Researcher: The target is a PRELI/MSF1 domain-containing protein, with this sequence: MRVPSPIMSAVSELQFPVLLWRKGYSFVASSPLELCTHPRSLVVETQKLAAAGEFTVADSAGRIYKVKEYEQVPPFGGLMRLPHLVLRSVYAAPVLGEVTQPSLAEFINTLSNVLGARFGKSFKKTLLQAQSYGEAMALVAKRESKAG

The starting minibinder is: MRELFREFIRSFSRLDRLAERFIKGTRAGKLSREENDRLFREIKREFAYVFELLEEIEERSEDPEGGIFIRFARRYLFWLMVIVPALYRRYRRR

Co-folded model of the target and the binder:
Amino acid sequence: MRVPSPIMSAVSELQFPVLLWRKGYSFVASSPLELCTHPRSLVVETQKLAAAGEFTVADSAGRIYKVKEYEQVPPFGGLMRLPHLVLRSVYAAPVLGEVTQPSLAEFINTLSNVLGARFGKSFKKTLLQAQSYGEAMALVAKRESKAG
Amino acid sequence: MRELFREFIRSFSRLDRLAERFIKGTRAGKLSREENDRLFREIKREFAYVFELLEEIEERSEDPEGGIFIRFARRYLFWLMVIVPALYRRYRRR
Repeated sequence: MRVPSPIMSAVSELQFPVLLWRKGYSFVASSPLELCTHPRSLVVETQKLAAAGEFTVADSAGRIYKVKEYEQVPPFGGLMRLPHLVLRSVYAAPVLGEVTQPSLAEFINTLSNVLGARFGKSFKKTLLQAQSYGEAMALVAKRESKAG
Repeated sequence: MRELFREFIRSFSRLDRLAERFIKGTRAGKLSREENDRLFREIKREFAYVFELLEEIEERSEDPEGGIFIRFARRYLFWLMVIVPALYRRYRRR
């Protein structure tokens, strides 16, 4: 268990998996560690894009957050001292801003639009059948790991 | 499988170094336009190769110990695809 800053407290309250995206790109993170481990060489430019309002986060409870900025944070996760040996990573967290919680149907539509044509009509049909926010996000997360 | 991992690590390290040189050089204004364009093309080429190697590793690996490595590598590639083209477009505008 980590001792979070206020930023990390907010990230820890997210229900994982989460989907982070900007126009044209998305990824699924299964934990705060996965969400916040960031390439050192890229973090300053990520901060610039985030400040310009480029990123959005959706969690498994159906909450959709505007990302206000990215901020580098102290290491966490216990064994994250080992990624120092993997090299060139820093810890940078999205600072979560305005939140909405659309209906399940609207949430599914949002996920479908974010994934775009990448995931075909068959998967999108399956996604439409989800009975909860968590089920919808679990389907997205499972598909993302298979797709690579 | 070991040879595939070794090649991935080698190629990933090269990609990371190219990206770092591109980012730092572009921000500092120390790359000529020709050097900037050349680095961008090299990054795209190496990214494609690294991505192919990663896909093959994922397809062949059901090893639980390989899962976290794959997920970190994927996130790194995601951020490269977000950042490098965005910076390149900004540079061309001046």

Modeller: All structures and binding effects here are computed estimates, untested by experiment.

Researcher: The first candidate makes the binder substitutions E20D, R71M, A86G and R90L. Binder Glu20, Arg71 and Arg90 form salt bridges with target Arg88, Glu34 and Glu45, respectively, while Ala86 has no steady partner. What happens?

Modeller: Predicted binding is essentially unchanged, so the starting design remains the incumbent. Asp20 touches target Ser41 and Met71 touches target Glu34, but the salt bridges disappear, suggesting they contribute little here.

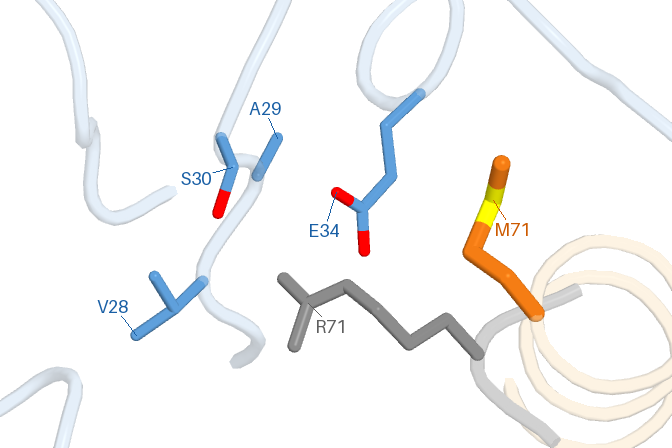
R71M is shown near target Ser30 and Glu34, with the old side chain gray, the new one orange and target residues blue. These views use one predicted model apiece and draw its polar contacts as dashes; the text follows the consensus of the predictions, so the two can differ.

Researcher: What about R75H? Binder Arg75 lies against target Phe27 and Glu34, hydrogen-bonding to the latter's backbone.

Modeller: Predicted affinity increases, and this becomes the incumbent. His75 keeps both neighbors but bonds to the backbone of target Val28 instead. A compact ring may fit beside Phe27 better than a long, charged chain.

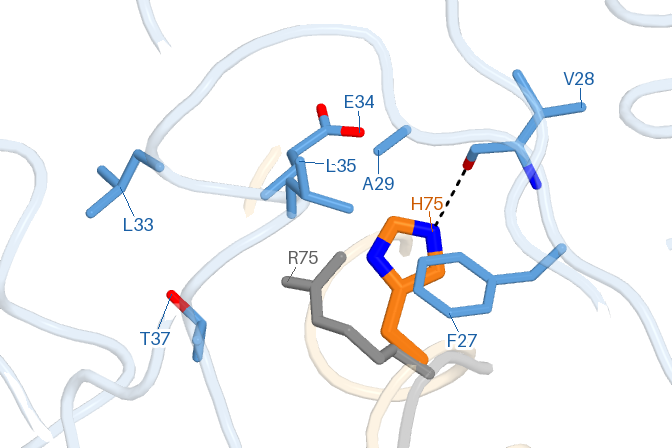
R75H is shown with target Phe27, Val28, Glu34 and Thr37.

Researcher: Next come H75L and A86D, replacing that histidine and an alanine that only grazes target Arg22.

Modeller: Predicted binding is improved, and both carry forward. Leu75 gives up the hydrogen bond but nestles against target Phe27, Glu34 and Thr37, while Asp86 forms a salt bridge with target Arg22. Either the nonpolar packing or the charge pairing could be responsible.

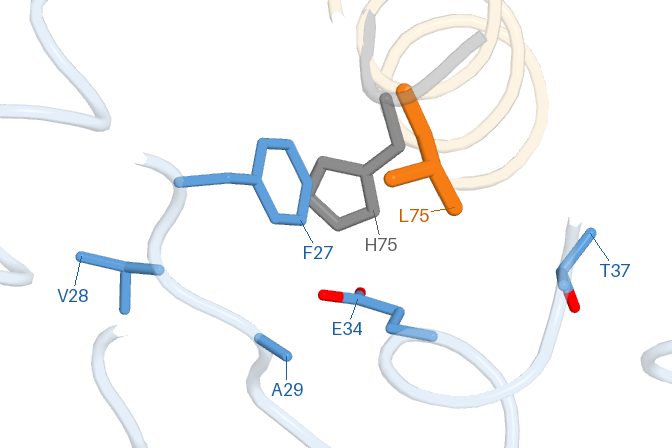
H75L is shown with target Phe27, Glu34 and Thr37.

Researcher: How do F78A and W79Y fare? Binder Phe78 covers target Tyr25, Ser26 and Phe27, and Trp79 sits among target Leu20, His38, Pro39, Thr46 and Phe55.

Modeller: They are predicted to weaken binding greatly, so the incumbent stays. The binder cannot be placed reliably, leaving no new contacts to interpret. Shrinking adjacent aromatic residues may remove too much buried surface.

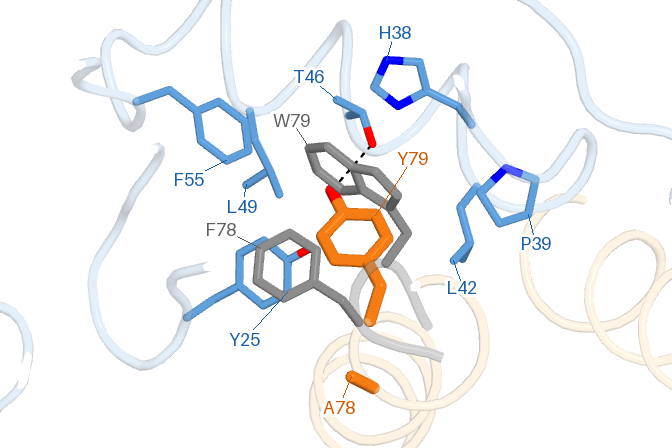
F78A and W79Y are shown with target Tyr25, His38, Pro39 and Phe55.

Researcher: And F12Y with Y76H? Binder Phe12 touches target Leu87, and Tyr76 touches target Pro39 and Leu87.

Modeller: This pair is predicted to strengthen binding and joins the incumbent. Both rings retain those contacts, and His76 adds a hydrogen bond to target Ser89. Binder Ile9 also reaches target Val86, and Asp16 bonds to target Ser41. The added polar pairing may help, though neither substitution is assessed alone.

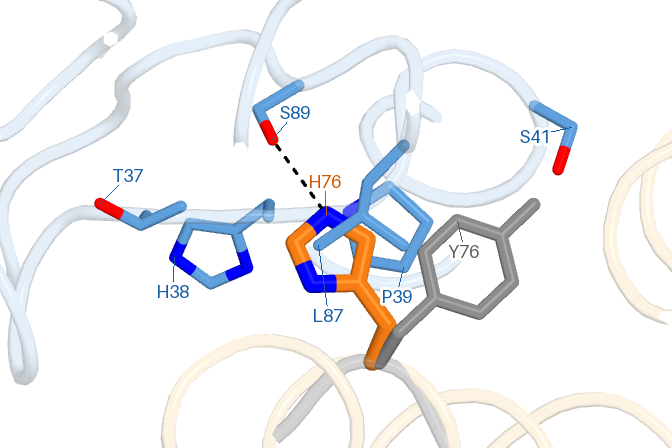
Y76H is shown with target Pro39, Leu87 and Ser89.

Researcher: What does F69L do? Binder Phe69 rests on target Pro83.

Modeller: It leaves predicted binding about the same and is not kept. Leu69 touches target Pro83, Val86 and Leu87, so in this setting either hydrophobic side chain seems adequate.

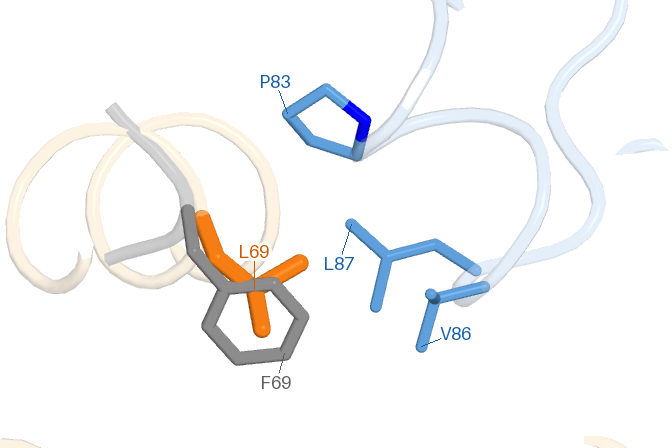
F69L is shown with target Pro83, Val86 and Leu87.

Researcher: Then G66L, at a glycine in the binder's third helix with no steady target contact?

Modeller: Predicted affinity holds roughly level, and the incumbent stays. Leu66 finds no lasting partner either, which probably explains the indifference.

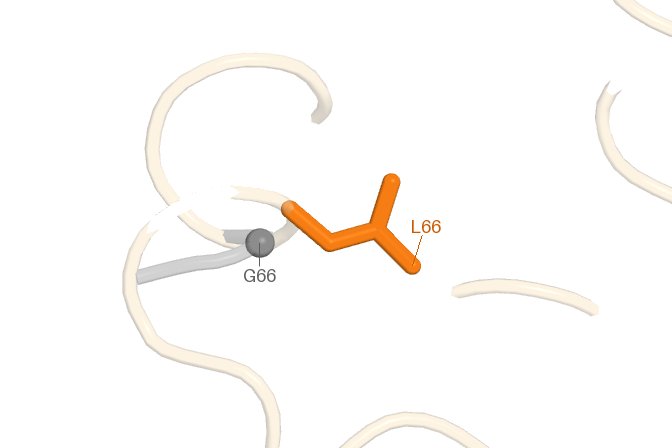
G66L is shown with no target residue close enough to draw.

Researcher: Another candidate combines Y12N and L75A. Binder Tyr12 leans on target Leu87, and Leu75 on target Phe27, Glu34 and Thr37.

Modeller: Predicted binding is sharply reduced, and both are dropped. Asn12 only brushes the target, Ala75 no longer reaches Glu34, and binder Asp16 loses its bonds to target Ser41 and Arg88. The smaller side chains probably leave the interface underfilled.

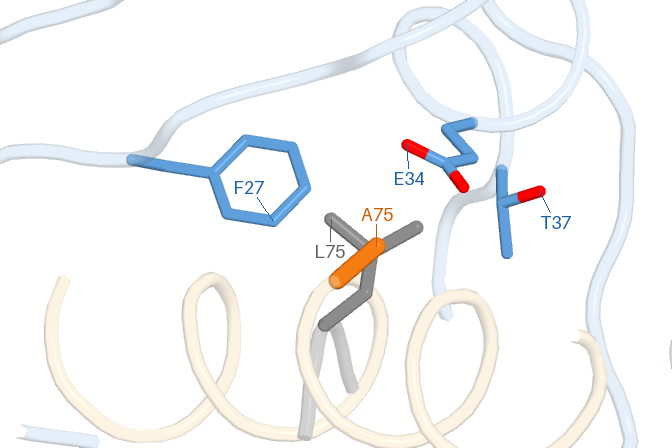
L75A is shown with target Phe27, Glu34 and Thr37.

Researcher: What about I9W and R74A? Binder Ile9 contacts target Val86, while Arg74 scarcely reaches target Gly148.

Modeller: Predicted affinity decreases, so neither is kept. Trp9 spans target Val86 and Leu87, Ala74 has no steady partner, and binder Leu75 loses target Thr37. The bulky tryptophan might disturb the fit, but the contacts do not settle the cause.

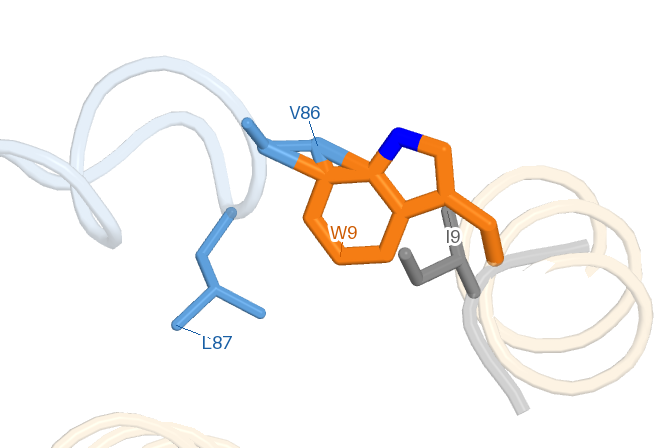
I9W is shown with target Val86 and Leu87.

Researcher: Next are E20G and R71K. Binder Glu20 touches target Ser41 and pairs with Arg88. Binder Arg71 touches target Phe27, pairs with Glu34 and bonds to the Val28 backbone.

Modeller: There is little change in predicted binding, and the incumbent stands. Lys71 preserves the salt bridge without the backbone bond, while Gly20 loses the Arg88 pairing. That pairing again looks dispensable.

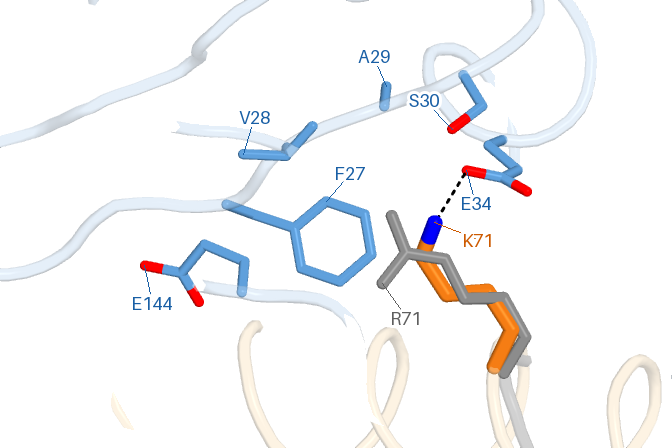
R71K is shown with target Phe27, Val28 and Glu34.

Researcher: How about E20Q, V50T, G66L and W79Y together? Binder Glu20 has those same partners, Val50 and Gly66 have no steady ones, and Trp79 occupies the pocket around target His38, Pro39, Thr46 and Phe55.

Modeller: Predicted binding is improved, and all four enter the incumbent. Tyr79 keeps those pocket contacts and adds a hydrogen bond to His38. Gln20 retains only target Ser41, while Thr50 and Leu66 stay off the interface. The new bond is a plausible contributor, though not isolated. Since tyrosine is tolerated here, F78A becomes the likelier cause of the earlier loss with W79Y.

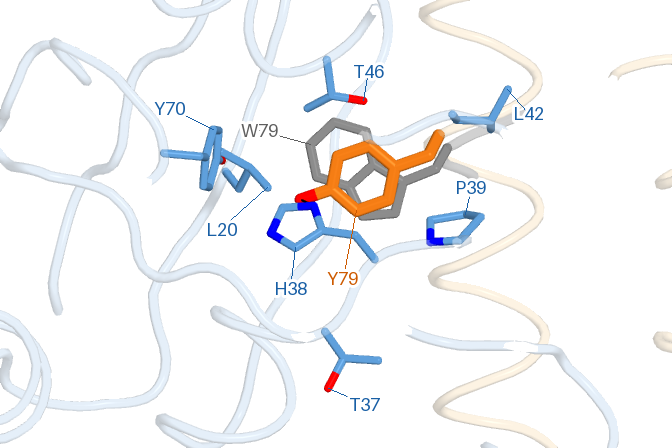
W79Y is shown with target His38, Pro39 and Thr46.

Researcher: What does F69L do on this incumbent, where binder Phe69 touches target Pro83 and Leu87?

Modeller: This time it is predicted to weaken binding, so phenylalanine stays. Leu69 meets target Leu82, Val86 and Leu87 but leaves Pro83. Binder Phe72 and Ala73 also lose target His84 and Leu87, respectively. The ring may now support neighboring contacts that mattered less before.

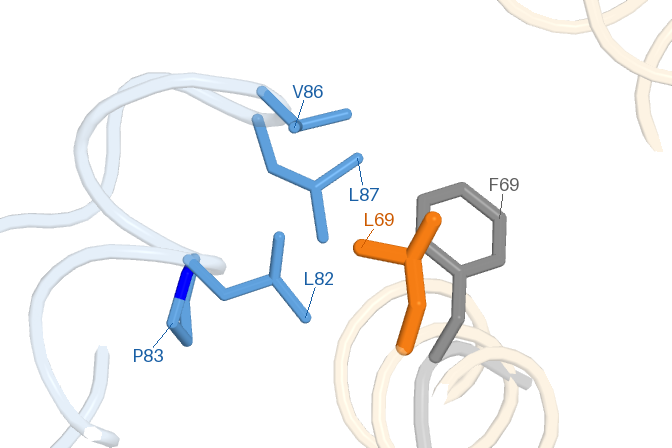
F69L is shown with target Leu82, Pro83, Val86 and Leu87.

Researcher: And M81E with R90M? Binder Met81 lies on target Tyr25, and Arg90 pairs with target Glu45.

Modeller: Predicted affinity decreases, and the pair is set aside. Glu81 still touches Tyr25, but Met90 loses the salt bridge. An earlier candidate shed that bridge with little effect, so placing a charge against the aromatic ring is the likelier cost.

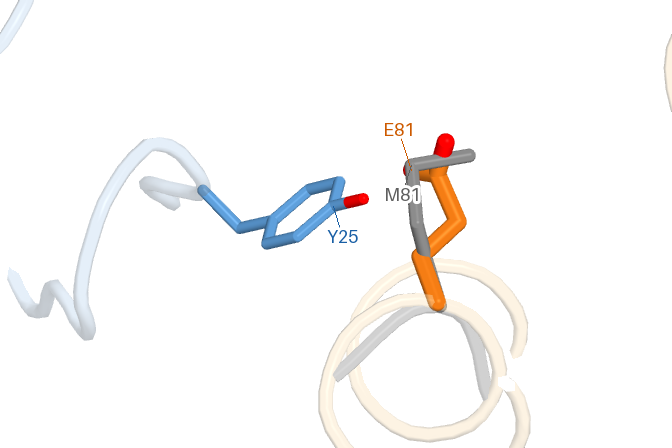
M81E is shown with target Tyr25.

Researcher: Then come D16W and L80Q. Binder Asp16 hydrogen-bonds to target Ser41 and forms a salt bridge with Arg88, while binder Leu80 meets target Leu42.

Modeller: Predicted binding is greatly reduced, leaving the incumbent in place. Trp16 lies against the same residues without the polar bonds, and Gln80 puts an amide against Leu42. Each appears to mismatch its partners' chemistry, and either could dominate.

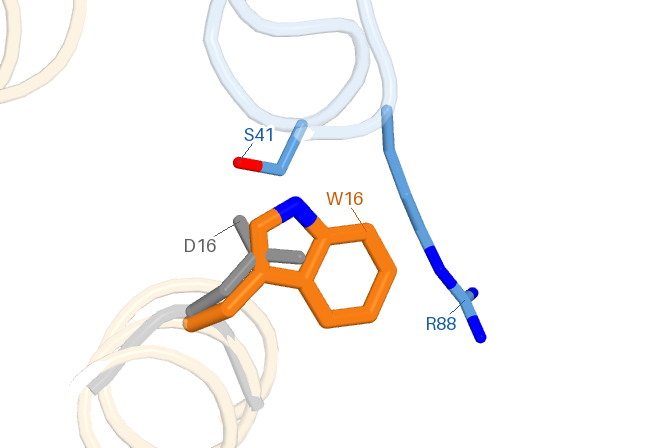
D16W is shown with target Ser41 and Arg88.

Researcher: What of R71K, F72L, L75H and H76E? Binder Arg71, Phe72 and Leu75 surround target Glu34, with Phe72 also reaching target Leu33, Thr37, Pro83 and His84. Binder His76 touches target Pro39 and Leu87 and bonds to Ser89.

Modeller: Predicted affinity decreases steeply, and none carries forward. The binder shifts on the target. Lys71 keeps its salt bridge and His75 bonds to target Tyr25, but Leu72 loses Pro83 and His84, and Glu76 loses Leu87 while still bonding to Ser89. The polar contacts apparently cannot make up for the lost packing.

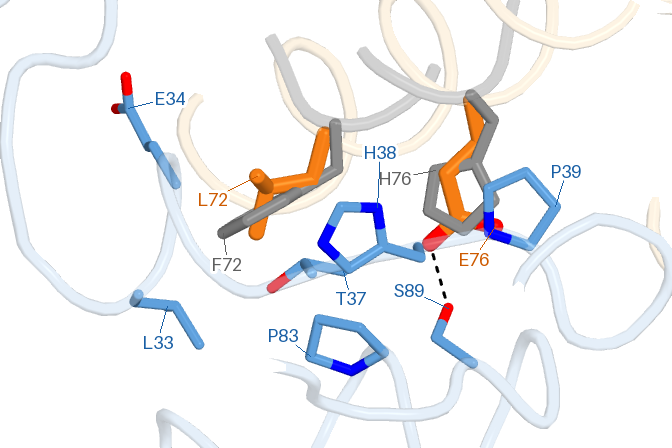
F72L and H76E are shown with target Leu33, Thr37, Pro39, Pro83 and Ser89.

Researcher: How do I23S and L75H fare? Binder Ile23 only skims target Ser41, Leu42 and Glu45, and Leu75 sits against target Phe27, Glu34 and Thr37.

Modeller: They are predicted to weaken binding considerably, and the incumbent stays. Ser23 bonds to the target backbone at Ser41, and His75 does so at Glu34 and Thr37, though it now packs only against Phe27. Histidine outdoes arginine at this position, but leucine's nonpolar bulk may suit it better still. A cost from I23S cannot be excluded.

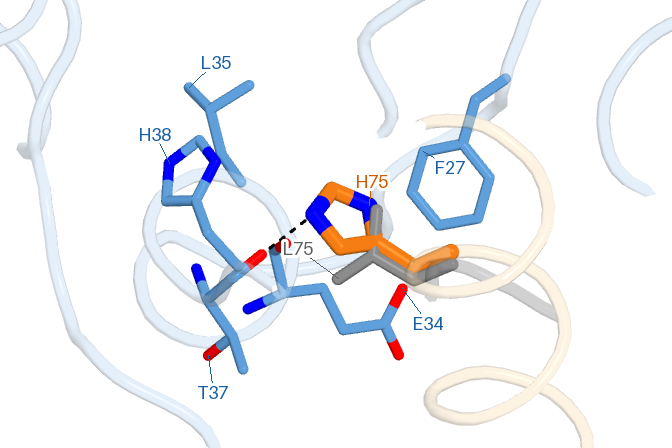
L75H is shown with target Phe27, Glu34 and Thr37.

Researcher: Which design comes out best overall?

Modeller: The incumbent carrying F12Y, E20Q, V50T, G66L, R75L, Y76H, W79Y and A86D. Its predicted binding is greatly improved over the start, and its interface is modeled with confidence. Its sequence is: MRELFREFIRSYSRLDRLAQRFIKGTRAGKLSREENDRLFREIKREFAYTFELLEEIEERSEDPELGIFIRFARLHLFYLMVIVPDLYRRYRRR

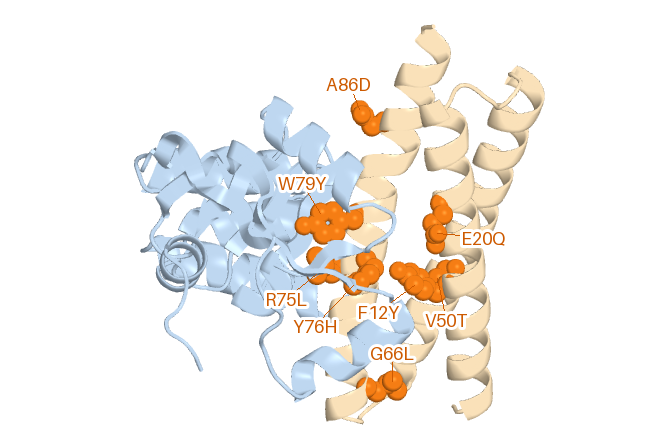
The final complex is shown with the target pale blue, the binder pale orange and side chains that differ from the start as orange spheres.

Researcher: So what does this target want from a binder?

Modeller: The predictions favor a largely hydrophobic face on the binder's third helix. That means Phe69 and Phe72 near target Pro83, Leu75 and Phe78 beside target Phe27, Leu80 and Ile83 on target Leu42, and an uncharged Met81 on target Tyr25. Within that face, they favor rings that also hydrogen-bond, with His76 reaching target Ser89 and Tyr79 reaching target His38. Around it, binder Tyr12 covers target Leu87, and binder Asp16 and Asp86 pair with target Arg88 and Arg22, respectively.

The salt bridges from binder positions 20, 71 and 90 appear more expendable. The predictions argue against shrinking positions 12, 72, 75 or 78, making 80 or 81 polar, or putting tryptophan at 9 or 16, although these warnings come from combined substitutions whose individual effects remain uncertain.